Designing a minibinder against toxin Doc

The target is toxin Doc from Micromonosporaceae.

Target sequence: MIYLDVEDLVDIAAAVLAPQDVVIRDLGLLSMSAHRPQTRAFGHEPYPTVADKAAALLVALCMNHPLQDGNKRIALAAAWVFCGLHTGGQPEMTNDDAFNLVMGVAEGRLDVPEVSAALWKAGIVGS

Starting minibinder: LEELIERFGREPRTSEEALRMVSLLRAAAPVFSVFGLDEEIRRFYAERAEELREVYERLRAEERRR

Backbone model:
Amino acid sequence: MIYLDVEDLVDIAAAVLAPQDVVIRDLGLLSMSAHRPQTRAFGHEPYPTVADKAAALLVALCMNHPLQDGNKRIALAAAWVFCGLHTGGQPEMTNDDAFNLVMGVAEGRLDVPEVSAALWKAGIVGS
Amino acid sequence: LEELIERFGREPRTSEEALRMVSLLRAAAPVFSVFGLDEEIRRFYAERAEELREVYERLRAEERRR
């Protein structure tokens, strides 16, 4: 499993915020977000699948708000990068569905299980 | 735009590096569509990702022959 580190997330942020500068509000929260997909608790993985791990990353970036601006954009992009690295493809979702997914998380309506289910339905299956 | 070309125009040396770059640019391009952002940047990312996909395939094939 390839995990995205802080340097990867900064690169992703630079791409999706362009031409705007990346401003990190809290480096510790960015690091915590990067580590969430590989979390182990009490001898097991709460996020065992690719879809679960991508969902954990998306939710963490939205909710921890590690950047001054662009947290929703980086959350979507980072989840898509993670899916691409492990499945060779991207979630199959309309622009409206992707927007509503990210907004639902940011507004507190959706959490990891809902995001993982949406990714599964979008073709992110297995492992 | 000059900074984007410098940052994302570099050439990967391994298939793994190429795959990471492809994944990044493929993910970044649709974000611009999803949030209604600059179409010129979206096109640049989409086109660069396709160039790098070809580079990835070439590097992977070379590595498999070793």

All structures and outcomes described here are computed predictions, and none comes from an experiment.

The first candidate makes the binder replacements Phe8Arg + Leu24Lys + Arg26Gly + Tyr45Val, and it underperforms the starting design in silico by a wide margin. Binder Phe8 and Tyr45 originally rest on target Ala15, binder Leu24 lies against target Asp11 and Ile12, and binder Arg26 forms a backbone hydrogen bond with target Gln90. The candidate cannot be placed reliably, perhaps because charged or smaller side chains cover this largely nonpolar surface poorly. The start remains the working design.

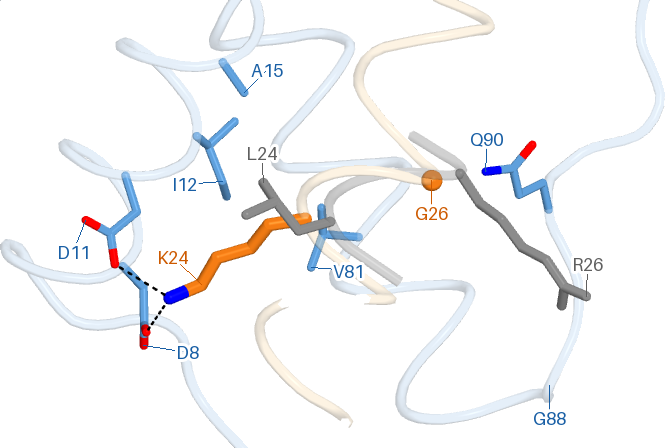
Leu24Lys and Arg26Gly near target Asp11, Ile12 and Gln90, with old side chains gray, new ones orange and target residues blue. In every panel, a dashed line is a polar contact in that particular model; the text goes by what most predictions agree on, which may be fewer bonds.

With Arg7Leu + Phe8Ala + Glu11Ala + Arg20Ala, predicted binding is greatly reduced, and no dependable pose emerges. Binder Arg7 and Glu11 contribute little contact in the working design. The likelier costs are losing binder Phe8's ring against target Ala15 and binder Arg20's salt bridge to target Asp8, neither of which alanine can supply.

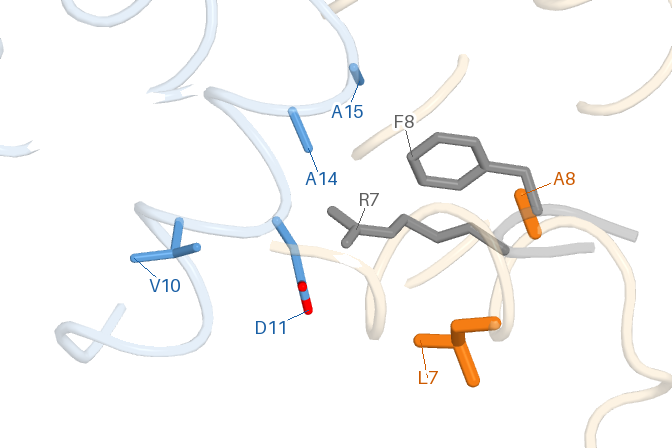
Arg7Leu and Phe8Ala, overlaid on the earlier pose, beside target Val10, Asp11, Ala14 and Ala15.

Glu16Val + Ser33Gln + Val34Ile is inferior by the score. Binder Val34 sits among target Leu76, Asn95, Ala98 and Phe99. Isoleucine loses Ala98, and nearby binder Val31 loses target Leu76, suggesting that even one extra carbon disturbs the fit. The other two replacements add no firm contact.

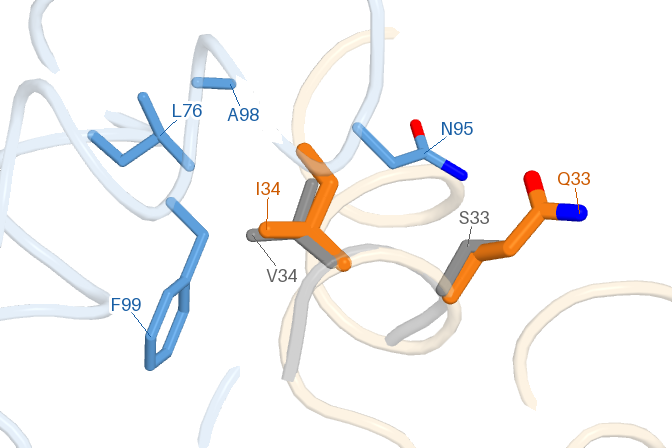
Val34Ile and Ser33Gln with target Leu76, Asn95, Ala98 and Phe99.

Glu16His + Ala28Ser + Phe32Asp is expected to reduce affinity sharply, and its placement is uncertain. Binder Glu16 and Ala28 only graze the target, whereas binder Phe32 leans on target Val16. Aspartate there would have to shed water beside a hydrocarbon side chain that cannot satisfy its charge, a plausible source of the loss.

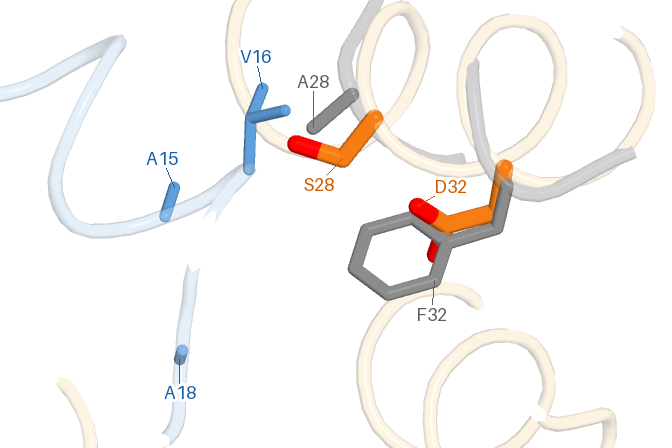
Phe32Asp and Ala28Ser facing target Ala15, Val16 and Ala18.

The candidate Ser23Val + Ala27Met + Tyr45Val strongly underperforms in silico, with no settled binding position. In the working design, binder Ser23 meets target Leu85 and binder Ala27 nestles against target Ala77, Trp80 and Val81. Larger side chains may hold the helices apart. Valine also cannot reproduce binder Tyr45's hydrogen bond to the backbone of target Ala15.

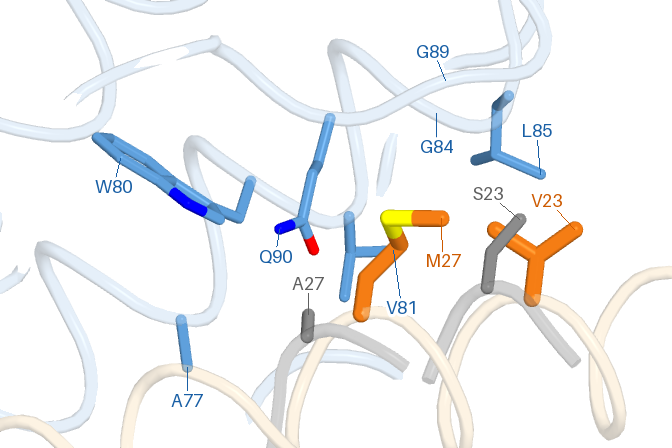
Ala27Met and Ser23Val beside target Ala77, Trp80, Val81 and Leu85.

For Arg7Leu + Leu24Tyr + Arg26Asn + Val34Arg, predicted binding falls steeply. The binder shifts, and its Arg34 hydrogen bonds to target Gln90, Asn95 and the Met93 backbone instead of filling valine's mostly nonpolar site. Binder Tyr24 moves from target Asp11 and Ile12 to target Leu4 and Val81, while binder Ala27 leaves target Ala77 and Trp80. New hydrogen bonds apparently do not repay the lost packing.

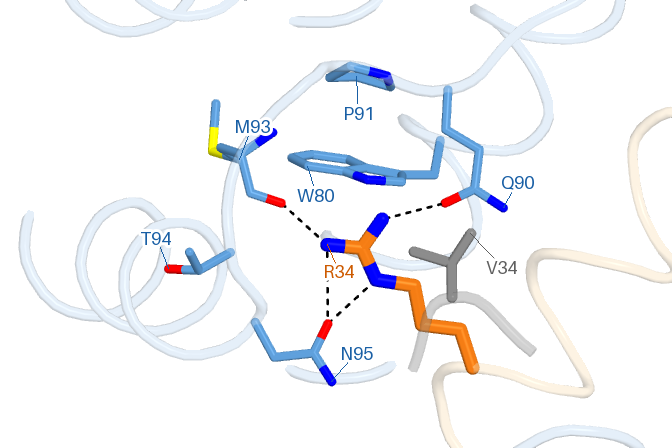
Val34Arg, with the old binder overlaid on the new pose, near target Gln90, Met93 and Asn95.

Phe8Tyr + Arg26Gln + Pro30Val outperforms the working design in silico by a wide margin. Binder Pro30 only brushes target Gln90, but valine packs against target Trp80. Removing a proline may also steady the second helix by restoring a backbone hydrogen bond donor. Binder Gln26 rests against target Gln90 without the former hydrogen bond, binder Tyr8 makes only light contact, and binder Ser33 gains a hydrogen bond to target Asn95. Val30 offers an appealing explanation, though its effect is not isolated. All three replacements enter the working design.

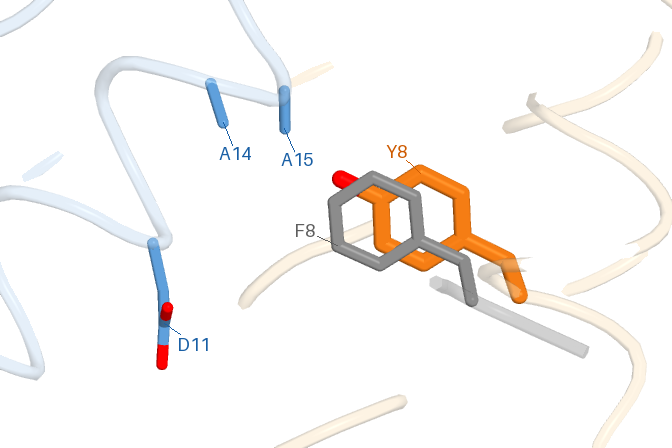
Phe8Tyr next to target Asp11, Ala14 and Ala15.

Tyr8Lys + Val34Glu + Leu37Tyr + Tyr45Glu is far inferior by the score and yields no trustworthy pose. It puts charges where binder Val34 meets target Leu76 and Phe99 and where binder Tyr8 and Tyr45 approach target Ala15, which probably suits neither surface. It also enlarges binder Leu37, a loop residue lying against target Arg73.

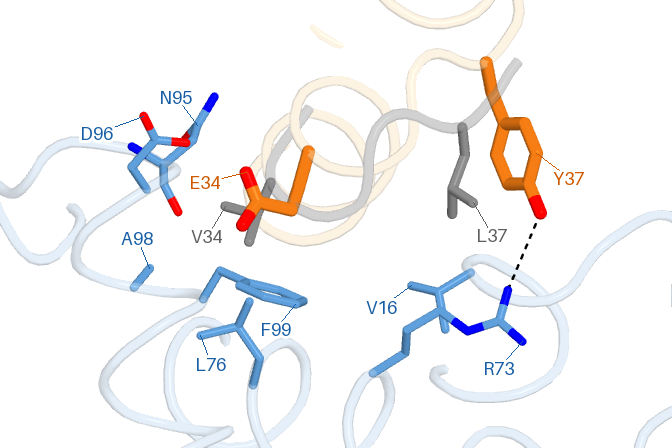
Val34Glu and Leu37Tyr near target Arg73, Leu76, Ala98 and Phe99.

Leu19Val + Phe35Leu + Tyr45Arg is expected to reduce affinity greatly. Beforehand, binder Leu19 touches target Leu85, binder Phe35 spans target Lys72, Arg73 and Phe99, and binder Tyr45 holds target Ala15. With no reliable pose for the candidate, the contacts cannot show which replacement matters most.

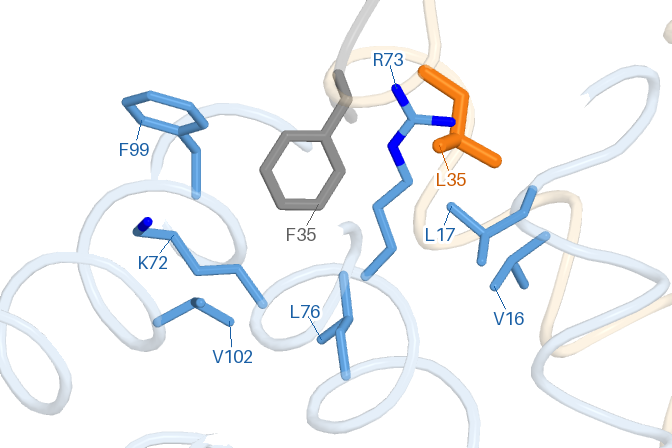
Phe35Leu, overlaid on the earlier pose, among target Lys72, Arg73 and Phe99.

Predicted binding drops sharply with Arg7Phe + Ser23Arg + Val31Leu + Tyr45Val, and the binder finds no clear position. Binder Ser23 sits close to target Val81 and Leu85, while binder Val31 is surrounded by target Val16, Arg73, Leu76 and Ala77. Both sites may lack room for longer side chains, although the loss of binder Tyr45 again complicates the reading.

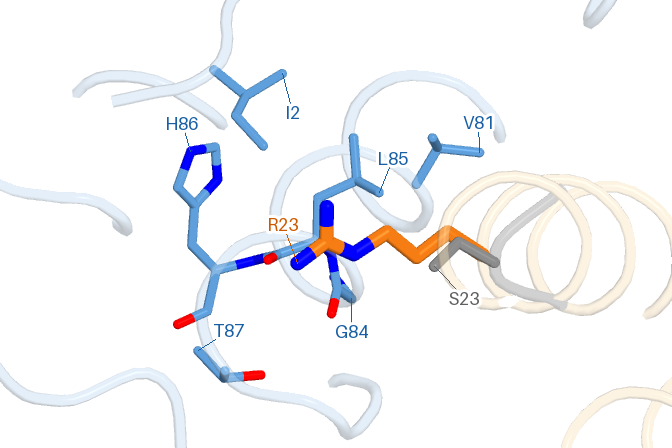
Ser23Arg, overlaid on the earlier pose, beside target Val81, Gly84 and Leu85.

Gly9Ala + Arg10Gly + Glu16Ala + Glu17Gln is superior by the score. None of these binder positions has a lasting target contact before or after, so direct contacts do not explain the gain. Elsewhere, binder Arg53 acquires a hydrogen bond to the backbone of target Gly88. The effect may be indirect, through the shape of the binder's first loop or reduced negative charge near an acidic target. All four replacements are carried forward.

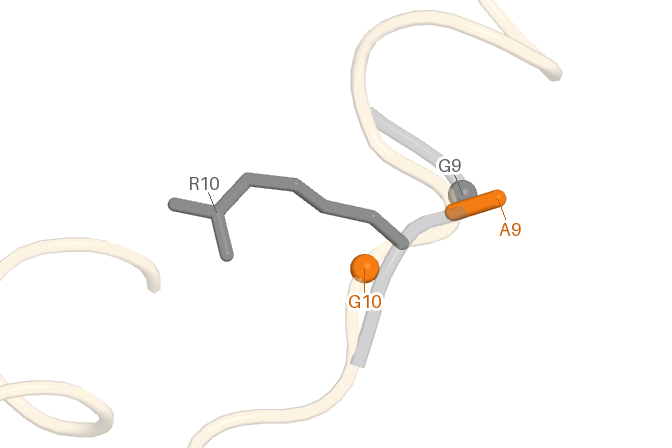
Gly9Ala and Arg10Gly, with no target residue near enough to be drawn.

Tyr8Leu + Ser23Phe + Gln26Arg + Val31Phe falls far behind the new working design in silico and gives no credible pose. Binder Ser23 now lies against target Val81, Gly84 and Leu85, and binder Val31 remains enclosed near target Leu76 and Ala77. Rigid aromatic rings probably overfill these spaces, however well their nonpolar character matches.

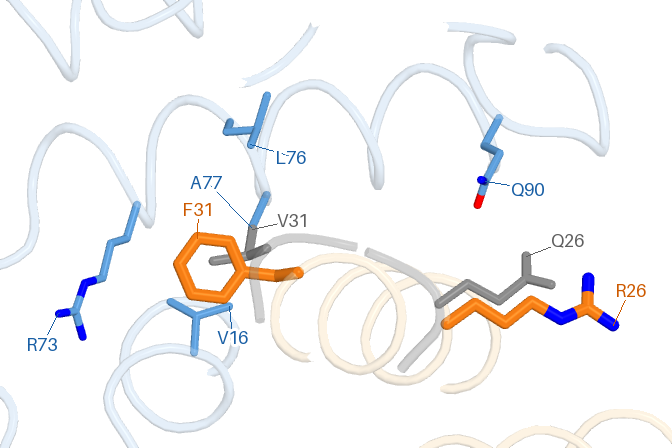
Val31Phe and Gln26Arg with target Val16, Arg73, Leu76, Ala77 and Gln90.

With Ala28Glu + Leu37Phe + Ile41Tyr, predicted binding is much reduced. Light touches become fuller packing, with binder Glu28 against target Ala15 and Val16 and binder Tyr41 against target Ala18 and Pro19, while binder Phe37 keeps target Arg73. However, binder Leu4 loses target Ala18, and binder Ser33 loses its hydrogen bond to target Asn95. Pressing a carboxylate onto nonpolar residues may cost more than the added contact returns.

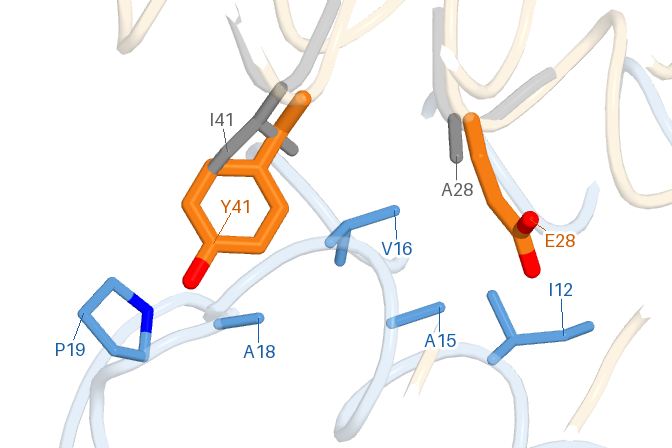
Ala28Glu and Ile41Tyr facing target Ala15, Val16, Ala18 and Pro19.

The combination Arg7Leu + Tyr8His + Ser23Lys is markedly inferior by the score. Binder Lys23 forms a salt bridge with target Asp8, but in a shifted pose where binder Arg20 trades that partner for target Asp11. Binder positions 7 and 8 lose their faint contacts, binder Leu19 leaves target Leu85, and binder Leu4 leaves target Ala18. The long lysine seems to be accommodated only by displacing the binder.

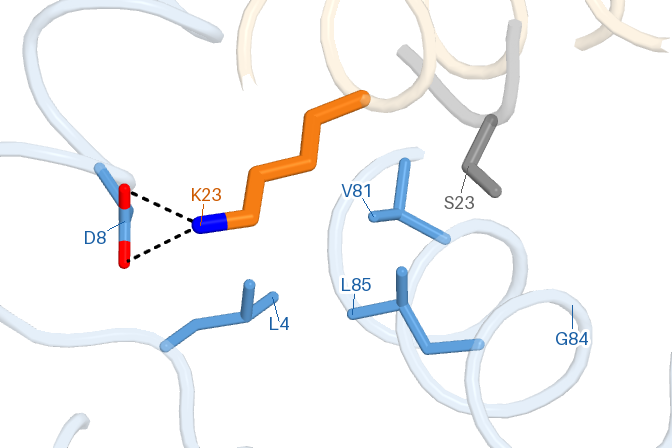
Ser23Lys among target Leu4, Asp8, Val81, Gly84 and Leu85.

Leu4Ile + Val30Met + Phe35Leu leaves predicted binding essentially unchanged, and the working design is kept. Binder Ile4 still meets target Ala18. Binder Met30 keeps target Trp80 and reaches target Leu76, which binder Val34 gives up. Binder Leu35 retains target Arg73 and Phe99 but not Lys72. Leucine is thus tolerated here, pointing to Leu19Val or Tyr45Arg as the likelier trouble in the earlier candidate containing Phe35Leu.

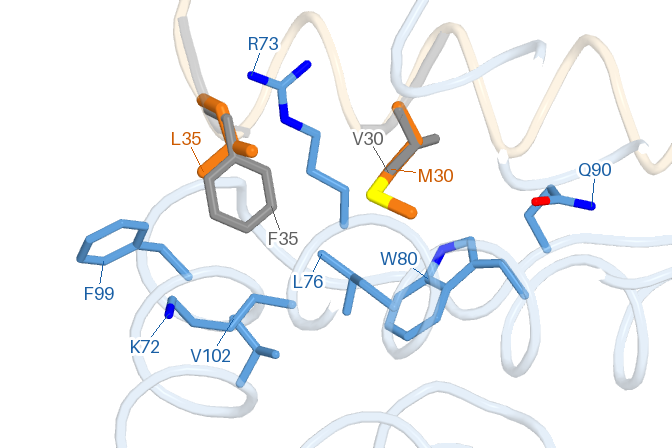
Phe35Leu and Val30Met near target Lys72, Arg73, Leu76, Trp80 and Phe99.

Phe32Ser + Ser33Gly + Phe35Val + Arg53Met is expected to lower affinity substantially. Binder Ser32 no longer reaches target Val16, binder Val35 keeps only target Arg73, and the hydrogen bonds to target Asn95 and Gly88 disappear. Binder Ala27, Val34 and Leu37 also lose contacts, suggesting that shrinking both phenylalanines loosens the surrounding interface.

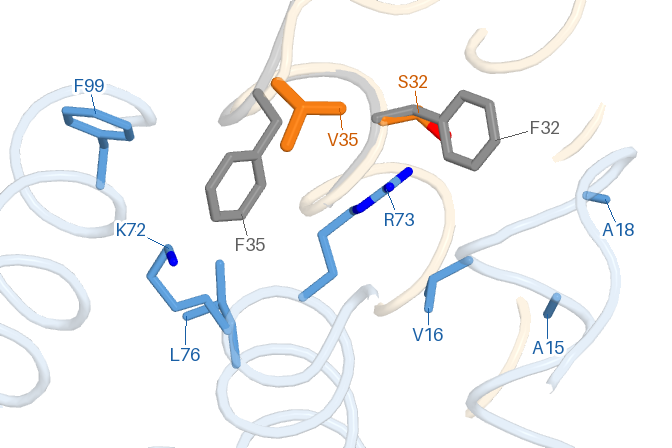
Phe35Val and Phe32Ser with target Val16, Lys72, Arg73 and Phe99.

Leu19Met + Leu24Asn + Gln26Met + Val31Tyr underperforms heavily in silico, without a convincing pose. Polar asparagine replaces the binder leucine covering target Ile12 and Ala15, and tyrosine adds bulk to binder Val31's enclosed site. Either could account for the loss, and the methionines cannot be judged separately.

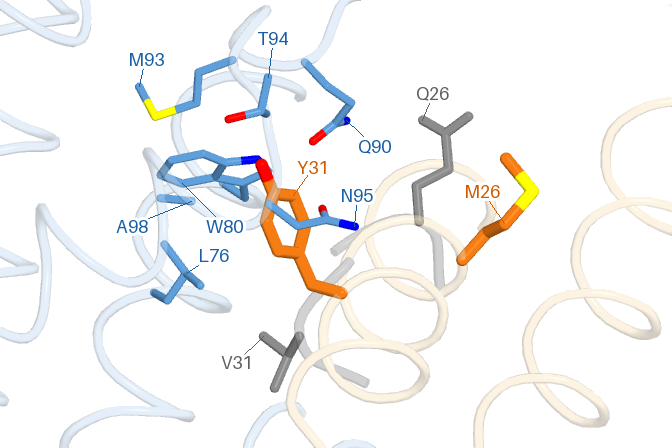
Val31Tyr and Gln26Met near target Leu76, Trp80, Gln90 and Asn95.

Gln26Arg + Arg53His + Ala61Glu is about level with the working design by the score and is not adopted. Binder Arg26 recovers the backbone hydrogen bond with target Gln90, binder His53 loses the one to target Gly88, and binder position 61 stays out of contact. These effects may cancel or may each be small. Either way, glutamine at binder position 26 looks dispensable.

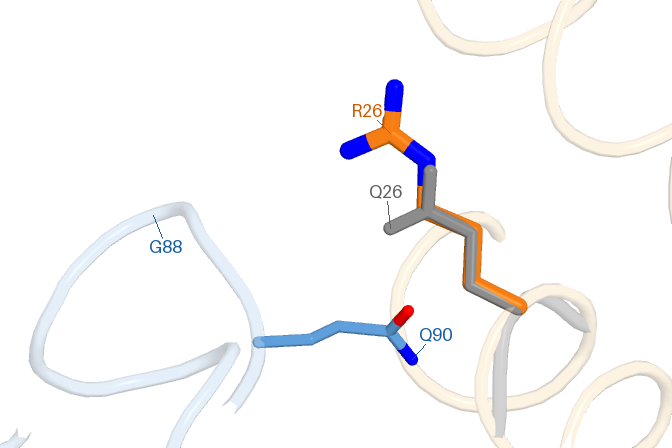
Gln26Arg beside target Gly88 and Gln90.

The best design overall carries Phe8Tyr + Gly9Ala + Arg10Gly + Glu16Ala + Glu17Gln + Arg26Gln + Pro30Val. It far outperforms the start in silico, and its interface is modelled with confidence.

Final minibinder: LEELIERYAGEPRTSAQALRMVSLLQAAAVVFSVFGLDEEIRRFYAERAEELREVYERLRAEERRR

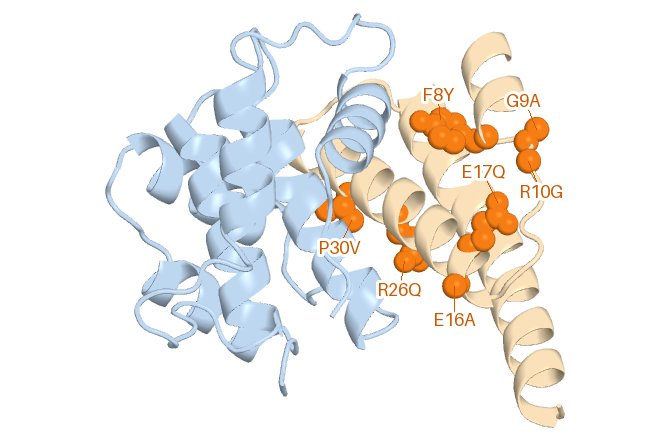
The whole final complex, with the target pale blue, the binder pale orange and side chains that differ from the start as orange spheres.

Against this target, the predictions favor a closely fitted, mostly nonpolar face on the binder's second helix. They favor small residues at binder positions 23 and 27, serine against target Val81, Gly84 and Leu85 and alanine against target Ala77 and Trp80. Valine is preferred at binder positions 31 and 34, around target Leu76, while binder position 30 accepts valine or methionine against target Trp80. Larger hydrophobic residues suit the flanks, with binder Leu24 on target Ile12 and Ala15, binder Phe32 on target Val16, and phenylalanine or leucine at binder position 35 on target Arg73 and Phe99.

Around this core, the favored design pairs binder Arg20 with target Asp8, binder Ser33 with target Asn95, and binder Tyr45 with the backbone of target Ala15. Binder position 26 tolerates glutamine or arginine. The predictions disfavor added bulk at binder positions 23, 27, 31 and 34, charged or polar residues on the nonpolar patches, removal of binder Tyr45, and new polar contacts that come with a displaced pose. Because every candidate combines several replacements, these preferences are inferences from recurring patterns.